Side-chain changes in a nanobody designed against a BrnT family toxin

The starting design is a 118-residue nanobody (VHH) that sits against the strands and adjoining loops and helices of a bacterial BrnT family toxin. All structures and binding outcomes here come from prediction, and none from measurement.

Target sequence: MKFEWDEEKNKTNQIKYGISFDVAREIFDDPFTLSFLDERFNYLEERWISIGQSKNDKIIVVAHLFYNEKGEEIIRIISARKATQKERKAYEKI

Starting nanobody: EVQLVESGGGLVQPGGSLTLSCAASGSTFSLYNMAWYRQAPGKKRELVAGINIFGATGYMDSVKGRFTISRDNAKNSVYLQMNSLRAEDTAVYYCAAFSYETELYIYWGQGTLVTVSS

A model of the two together, with the target as the first chain:
Amino acid sequence: MKFEWDEEKNKTNQIKYGISFDVAREIFDDPFTLSFLDERFNYLEERWISIGQSKNDKIIVVAHLFYNEKGEEIIRIISARKATQKERKAYEKI
Amino acid sequence: EVQLVESGGGLVQPGGSLTLSCAASGSTFSLYNMAWYRQAPGKKRELVAGINIFGATGYMDSVKGRFTISRDNAKNSVYLQMNSLRAEDTAVYYCAAFSYETELYIYWGQGTLVTVSS
């Protein structure tokens, strides 16, 4: 599994939401991460939403792509924010 | 909807090994997080190991280093390799599947019994 992102988006995400993409990446090590396709986007690329826990026990919502390139699975992080109370409760039902 | 069938349970001596298998049918297996739970007599069902759709794994502390969860999406299967078995590992083991798309409904297998005894 490889991770990639736009470094300018990483910087703006830290300013806007207080979360770096290095921290957001941590949720993909959480075996209970909930992931689903984001229906708001065109069918030209599949955009995912994942809800998971960071190493510091924060529940984070990450928008990302997930694709295979040259036999390697890649997650491209687009944005990350803290889960709302509703989203945290959904995650905790597991 | 998903149907899950466990296999591989049995009687084994302390220190022995078993491999549990869970075959899934129905919906797209690759979209499900998978887990193994167990329930000993008189105890509540507890999470043993989990594996998400990206392949990340997690284990309860008492089985770390002894148990390994894995998945094979081409075979619609999840496995639990159990090594260095102890008497306290005696339980019915359940395969579980869930996703956000199922509104967090957990599909359960029927269970397979593991007995660790001299």

Residues are numbered sequentially along each chain, not by an antibody scheme. In CDR2, F54 sits among target M1, F28, S35, H64, F66 and I75, I53 lies against target S35 and W48, and A56 meets target D29. Binder N52 and, in CDR1, N33 hydrogen-bond to the target backbone at D30 and T33, respectively. In CDR3, F98, Y100 and L104 gather around target L34, while framework L47 rests on target F32. Each mutant is made from and compared with the template, the best design so far, which is initially the starting design.

Y100R is expected to reduce affinity. The CDR3 tyrosine lies against target L34 and F36, whereas the arginine mutant cannot be placed reliably on the target. A charged side chain may be a poor substitute for a ring on this nonpolar surface.

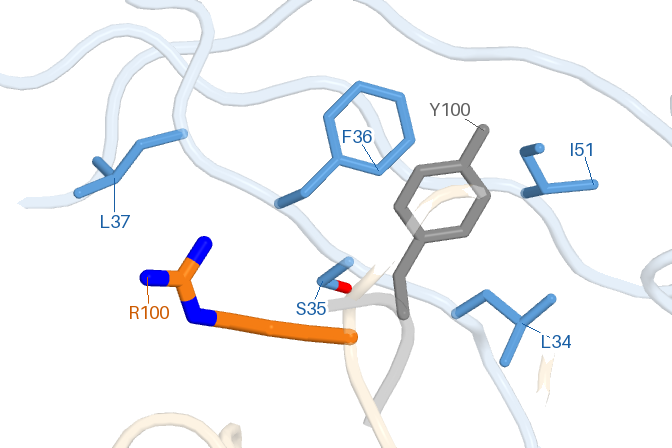
Y100R near target L34, F36 and I51, with the old side chain in gray, the new one in orange and target residues in blue. Only one of the repeated predictions is pictured each time, with dashes for its possible hydrogen bonds; only those that persist from model to model count as bonds in the text.

Y100D also has lower predicted affinity. No dependable binding arrangement emerges, so its contacts are unknown. Aspartate is short and costly to remove from water, and it probably cannot replace the tyrosine's packing on target L34 and F36.

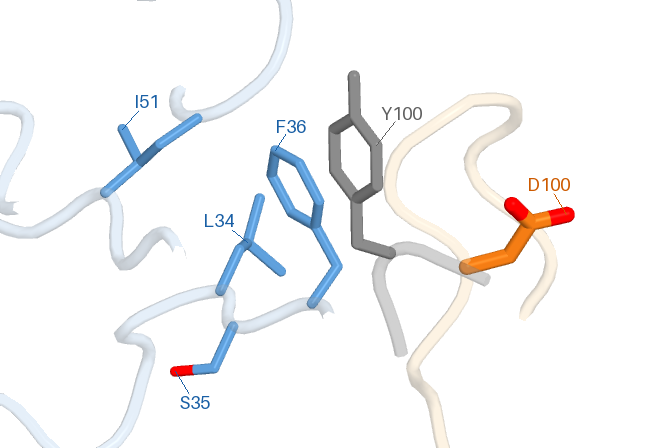
Y100D laid onto the template's pose, near target L34, F36 and I51.

With A56I, predicted affinity falls. The alanine in CDR2 rests against target D29, and with isoleucine the nanobody's position becomes uncertain. One inference is that a branched side chain needs more room than this site offers.

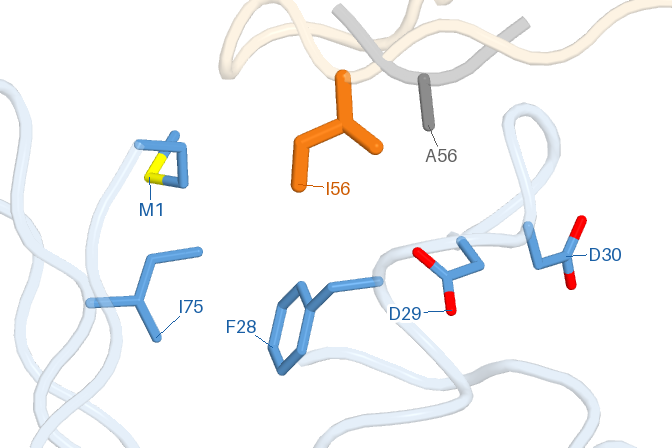
A56I near target F28, D29 and D30.

S30R is expected to enhance affinity greatly. The CDR1 serine has no consistent partner, but arginine reaches target E46 and forms a salt bridge, a likely source of the gain. Elsewhere, binder Y100 picks up target A90, binder F98 loses target F32, and binder E101 comes near the similarly charged target E39. This mutant becomes the template.

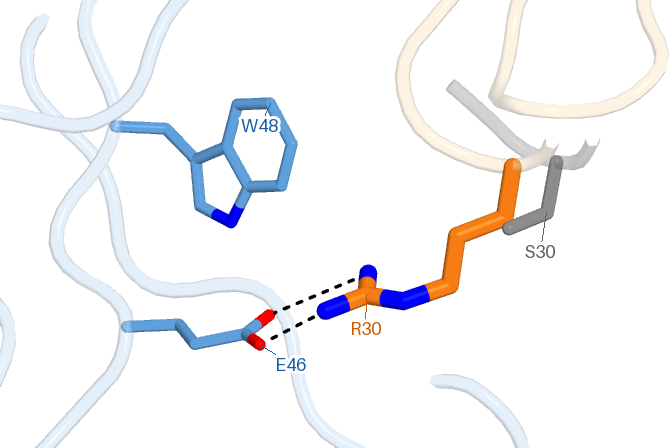
S30R with target E46 and W48.

For A56M, predicted affinity is much lower. In the template, alanine only grazes target F28, D29 and P31, and the methionine mutant has no well-defined placement. Light contact does not necessarily mean spare room, even for a flexible side chain.

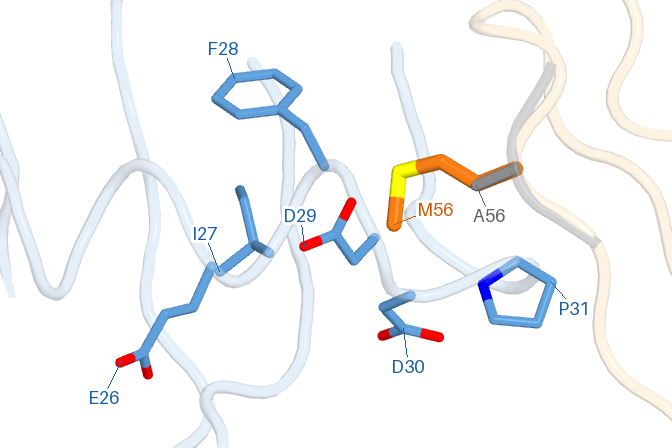
A56M laid onto the template's pose, near target F28, D29 and P31.

Y100L lowers predicted affinity. Tyrosine now spans target F36, I51 and A90, while leucine touches L34 and F36. Binder L104 gains target I94, but this apparently does not compensate. Hydrophobic character alone seems insufficient without the reach of the ring.

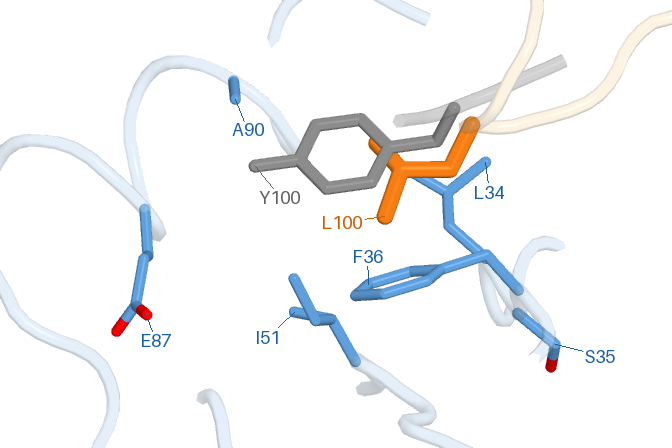
Y100L among target L34, F36, I51 and A90.

Y100I is expected to reduce affinity sharply. Like leucine, isoleucine contacts target L34 and F36 and misses I51 and A90. In addition, binder L104 loses target K93, and binder E101 is no longer close to target E39. Branching next to the backbone may disturb the surrounding CDR3 loop, which could explain the larger penalty.

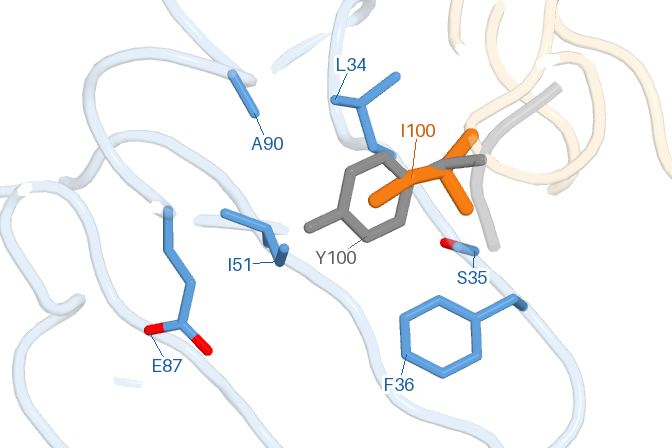
Y100I among target L34, F36, I51 and A90.

E101M gives much lower predicted affinity. The change removes a negative charge near target E39, which should relieve repulsion, yet the mutant finds no reliable position on the target. The contacts do not explain this result.

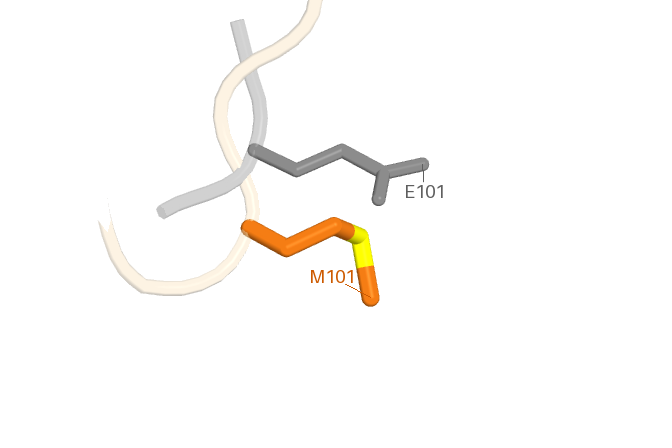
E101M, with no target residue close enough to be drawn.

With G58K, a large drop in affinity is predicted. The CDR2 glycine just brushes target P31, and the lysine mutant yields no trustworthy complex. A long, charged side chain may crowd this edge of the interface, or the binder may need glycine's backbone freedom.

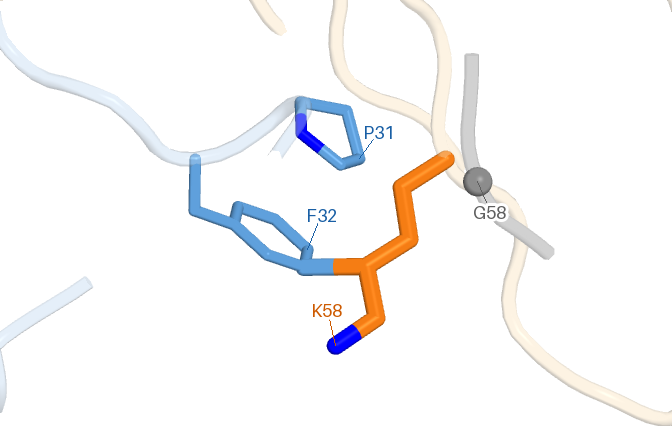
G58K beside target P31 and F32.

N52W is expected to reduce affinity substantially. Asparagine hydrogen-bonds to the backbone of target D30 and lies against P31, but with tryptophan the binding geometry is unresolved. The bulky indole probably cannot reproduce a close polar contact made by a small amide.

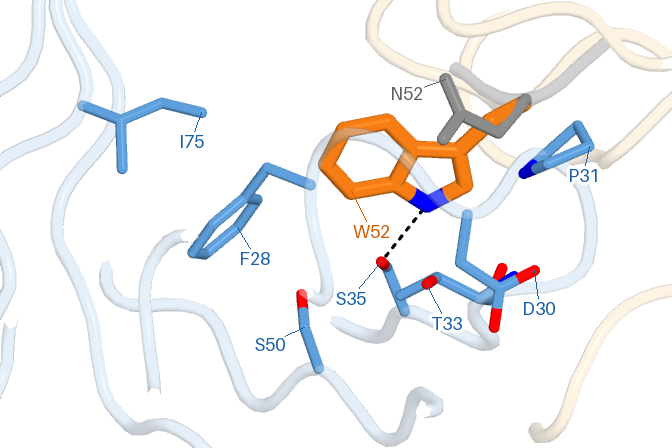
N52W near target F28, D30, P31 and T33.

For I53T, predicted affinity is higher. Threonine keeps the isoleucine's contacts with target S35 and W48, while binder F54 gains target W48 and binder L104 gains target I94. Binder Y100 loses target A90. The smaller side chain may let the neighbouring phenylalanine settle against the tryptophan. The template now carries S30R/I53T.

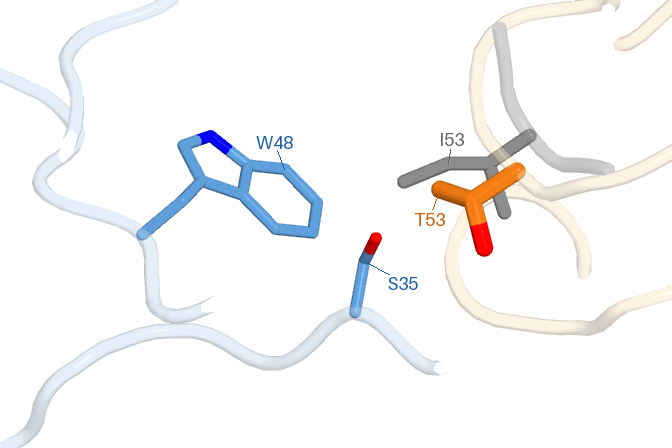
I53T with target S35 and W48.

L31F leaves predicted affinity about the same. Both side chains lie against target L37 and W48, suggesting that this CDR1 site accepts either an aliphatic or an aromatic group. Binder N33 adds a hydrogen bond to the backbone of target P31 without evident benefit, and the template keeps leucine.

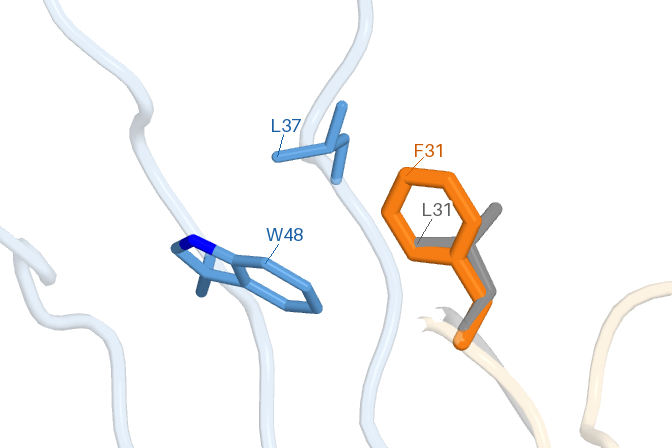
L31F with target L37 and W48.

F98M is expected to have little effect on affinity. Phenylalanine contacts target F32, L34 and I94 in this template, and methionine retains only I94. New hydrogen bonds to the target backbone may offset that loss, from binder N33 to F32 and from binder N52 to F28 and P31. The change is not carried forward.

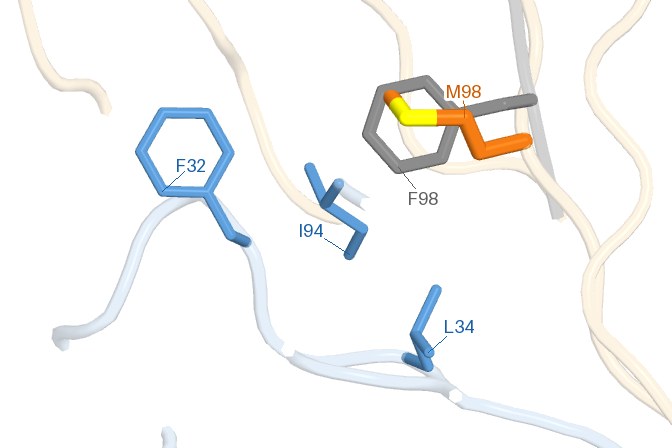
F98M near target F32, L34 and I94.

R30N lowers predicted affinity. The salt bridge to target E46 disappears, and the shorter, neutral asparagine makes only a glancing contact with target W48. Together with the earlier comparison against serine, this suggests that the position benefits from length and positive charge.

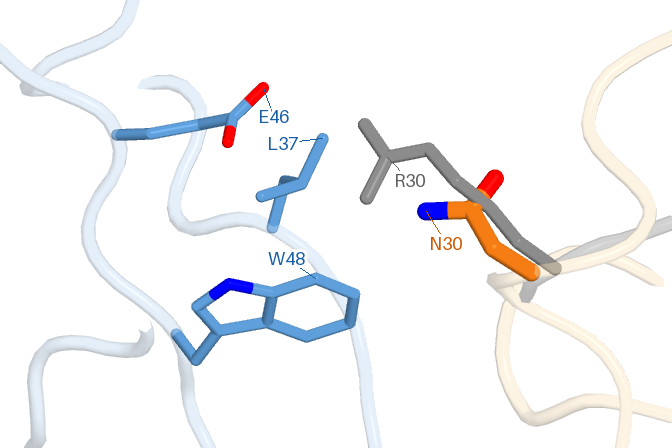
R30N near target L37, E46 and W48.

With N33T, predicted affinity is much higher. The binder's new threonine preserves the hydrogen bond to the backbone of target T33 and adds packing against target F32, plausibly because it offers both a hydroxyl and a methyl group. Binder N52 gains hydrogen bonds to the target backbone at F28 and P31, and binder Y100 regains target A90. These gains appear to outweigh the contacts that binder T53, F98 and L104 lose with target S35, L34 and I94, respectively. The template becomes S30R/N33T/I53T.

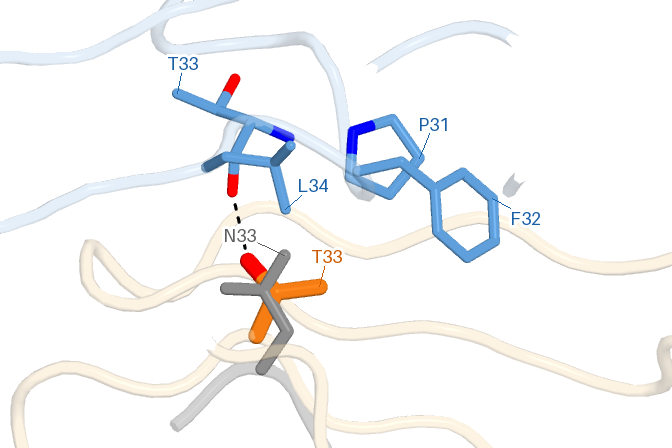
Binder N33T beside target P31, F32, T33 and L34.

A56F is expected to reduce affinity greatly. Alanine touches only target D29, whereas phenylalanine also reaches M1, F3 and F28, so the contacts alone do not account for the loss. Since isoleucine and methionine also fare worse here, fitting a larger group may cost more than its added packing returns.

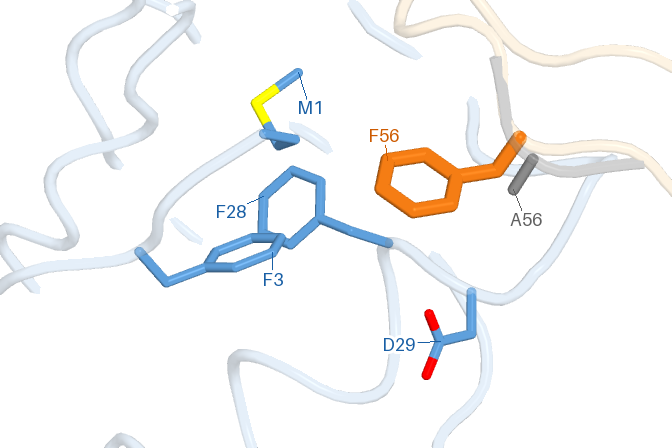
A56F among target M1, F3, F28 and D29.

For E101L, predicted affinity is essentially unchanged. Leucine keeps the glutamate's contact with target F36 and removes the like charge near target E39, so that repulsion seems to matter little. The result also argues against charge loss alone as the reason for the E101M outcome, although the templates differ. Glutamate is retained.

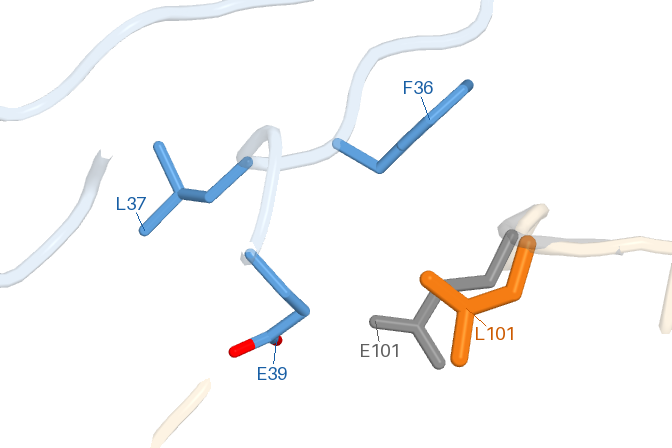
E101L near target F36, L37 and E39.

F54M brings a large fall in predicted affinity. Methionine still touches target F28, F66 and I75 and adds M1, but it gives up S35, W48 and H64. Binder T53 also loses target W48, while binder F98 regains target L34. A flexible chain probably fills this aromatic-rich pocket less well than a broad, rigid ring.

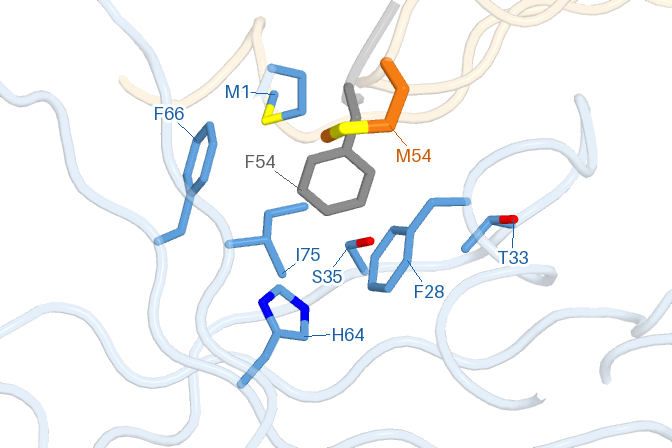
F54M among target M1, F28, S35, H64, F66 and I75.

Y100R, now made on the S30R/N33T/I53T template, is again expected to reduce affinity. This time arginine can be placed, and it lies along target F36 and I51 but lacks the tyrosine's contacts with L34 and A90. Binder T53 regains target S35. Arginine appears to cover only part of the nonpolar patch while bringing a charge that has no partner there.

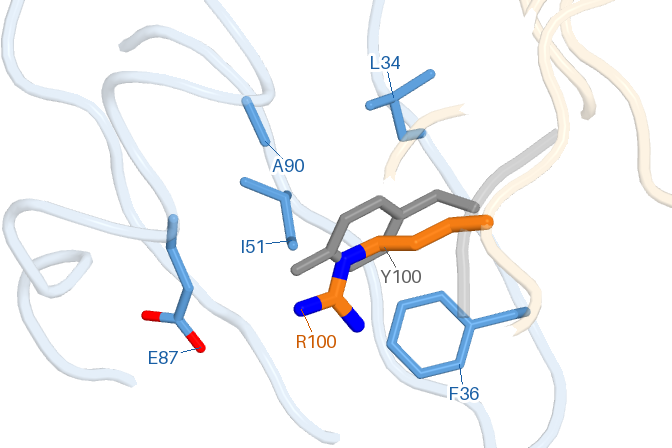
Y100R among target L34, F36, I51 and A90.

The best design overall is S30R/N33T/I53T. Its predicted affinity is much higher than that of the starting design, and its interface is modelled with confidence.

Final nanobody: EVQLVESGGGLVQPGGSLTLSCAASGSTFRLYTMAWYRQAPGKKRELVAGINTFGATGYMDSVKGRFTISRDNAKNSVYLQMNSLRAEDTAVYYCAAFSYETELYIYWGQGTLVTVSS

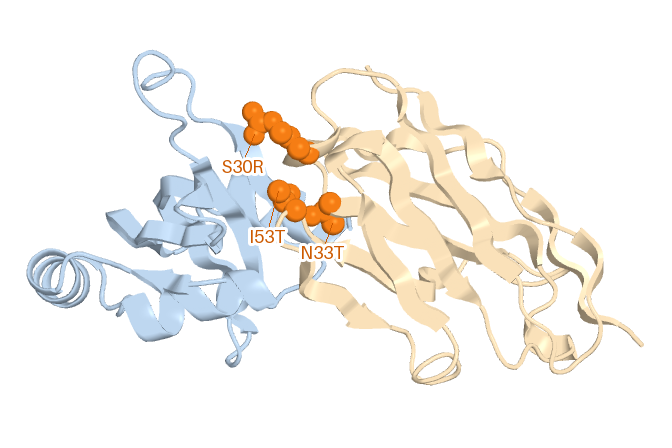
The whole final complex, with the target in pale blue, the binder in pale orange and the side chains changed by S30R/N33T/I53T as orange spheres.

Against this target, the predictions favor a binder with two aromatic anchors. F54 occupies the pocket formed by target F28, S35, W48, H64, F66 and I75, and Y100 covers target L34, F36, I51 and A90. They also favor compact polar residues, T33 and N52 in the binder, that hydrogen-bond to the target backbone between F28 and T33. A long, positive side chain at binder position 30 pairs with target E46, and threonine is preferred to isoleucine at position 53, beside target W48. Binder L47 and L104 add nonpolar packing, though neither is varied here.

The predictions leave some latitude at binder positions 31, 98 and 101, which accept phenylalanine, methionine and leucine, respectively, without clear gain. They argue against replacing either anchor with a nonaromatic side chain, enlarging A56, or introducing tryptophan at 52, lysine at 58 or methionine at 101. In particular, they favor keeping the CDR2 side chains that face target D29 to P31 small.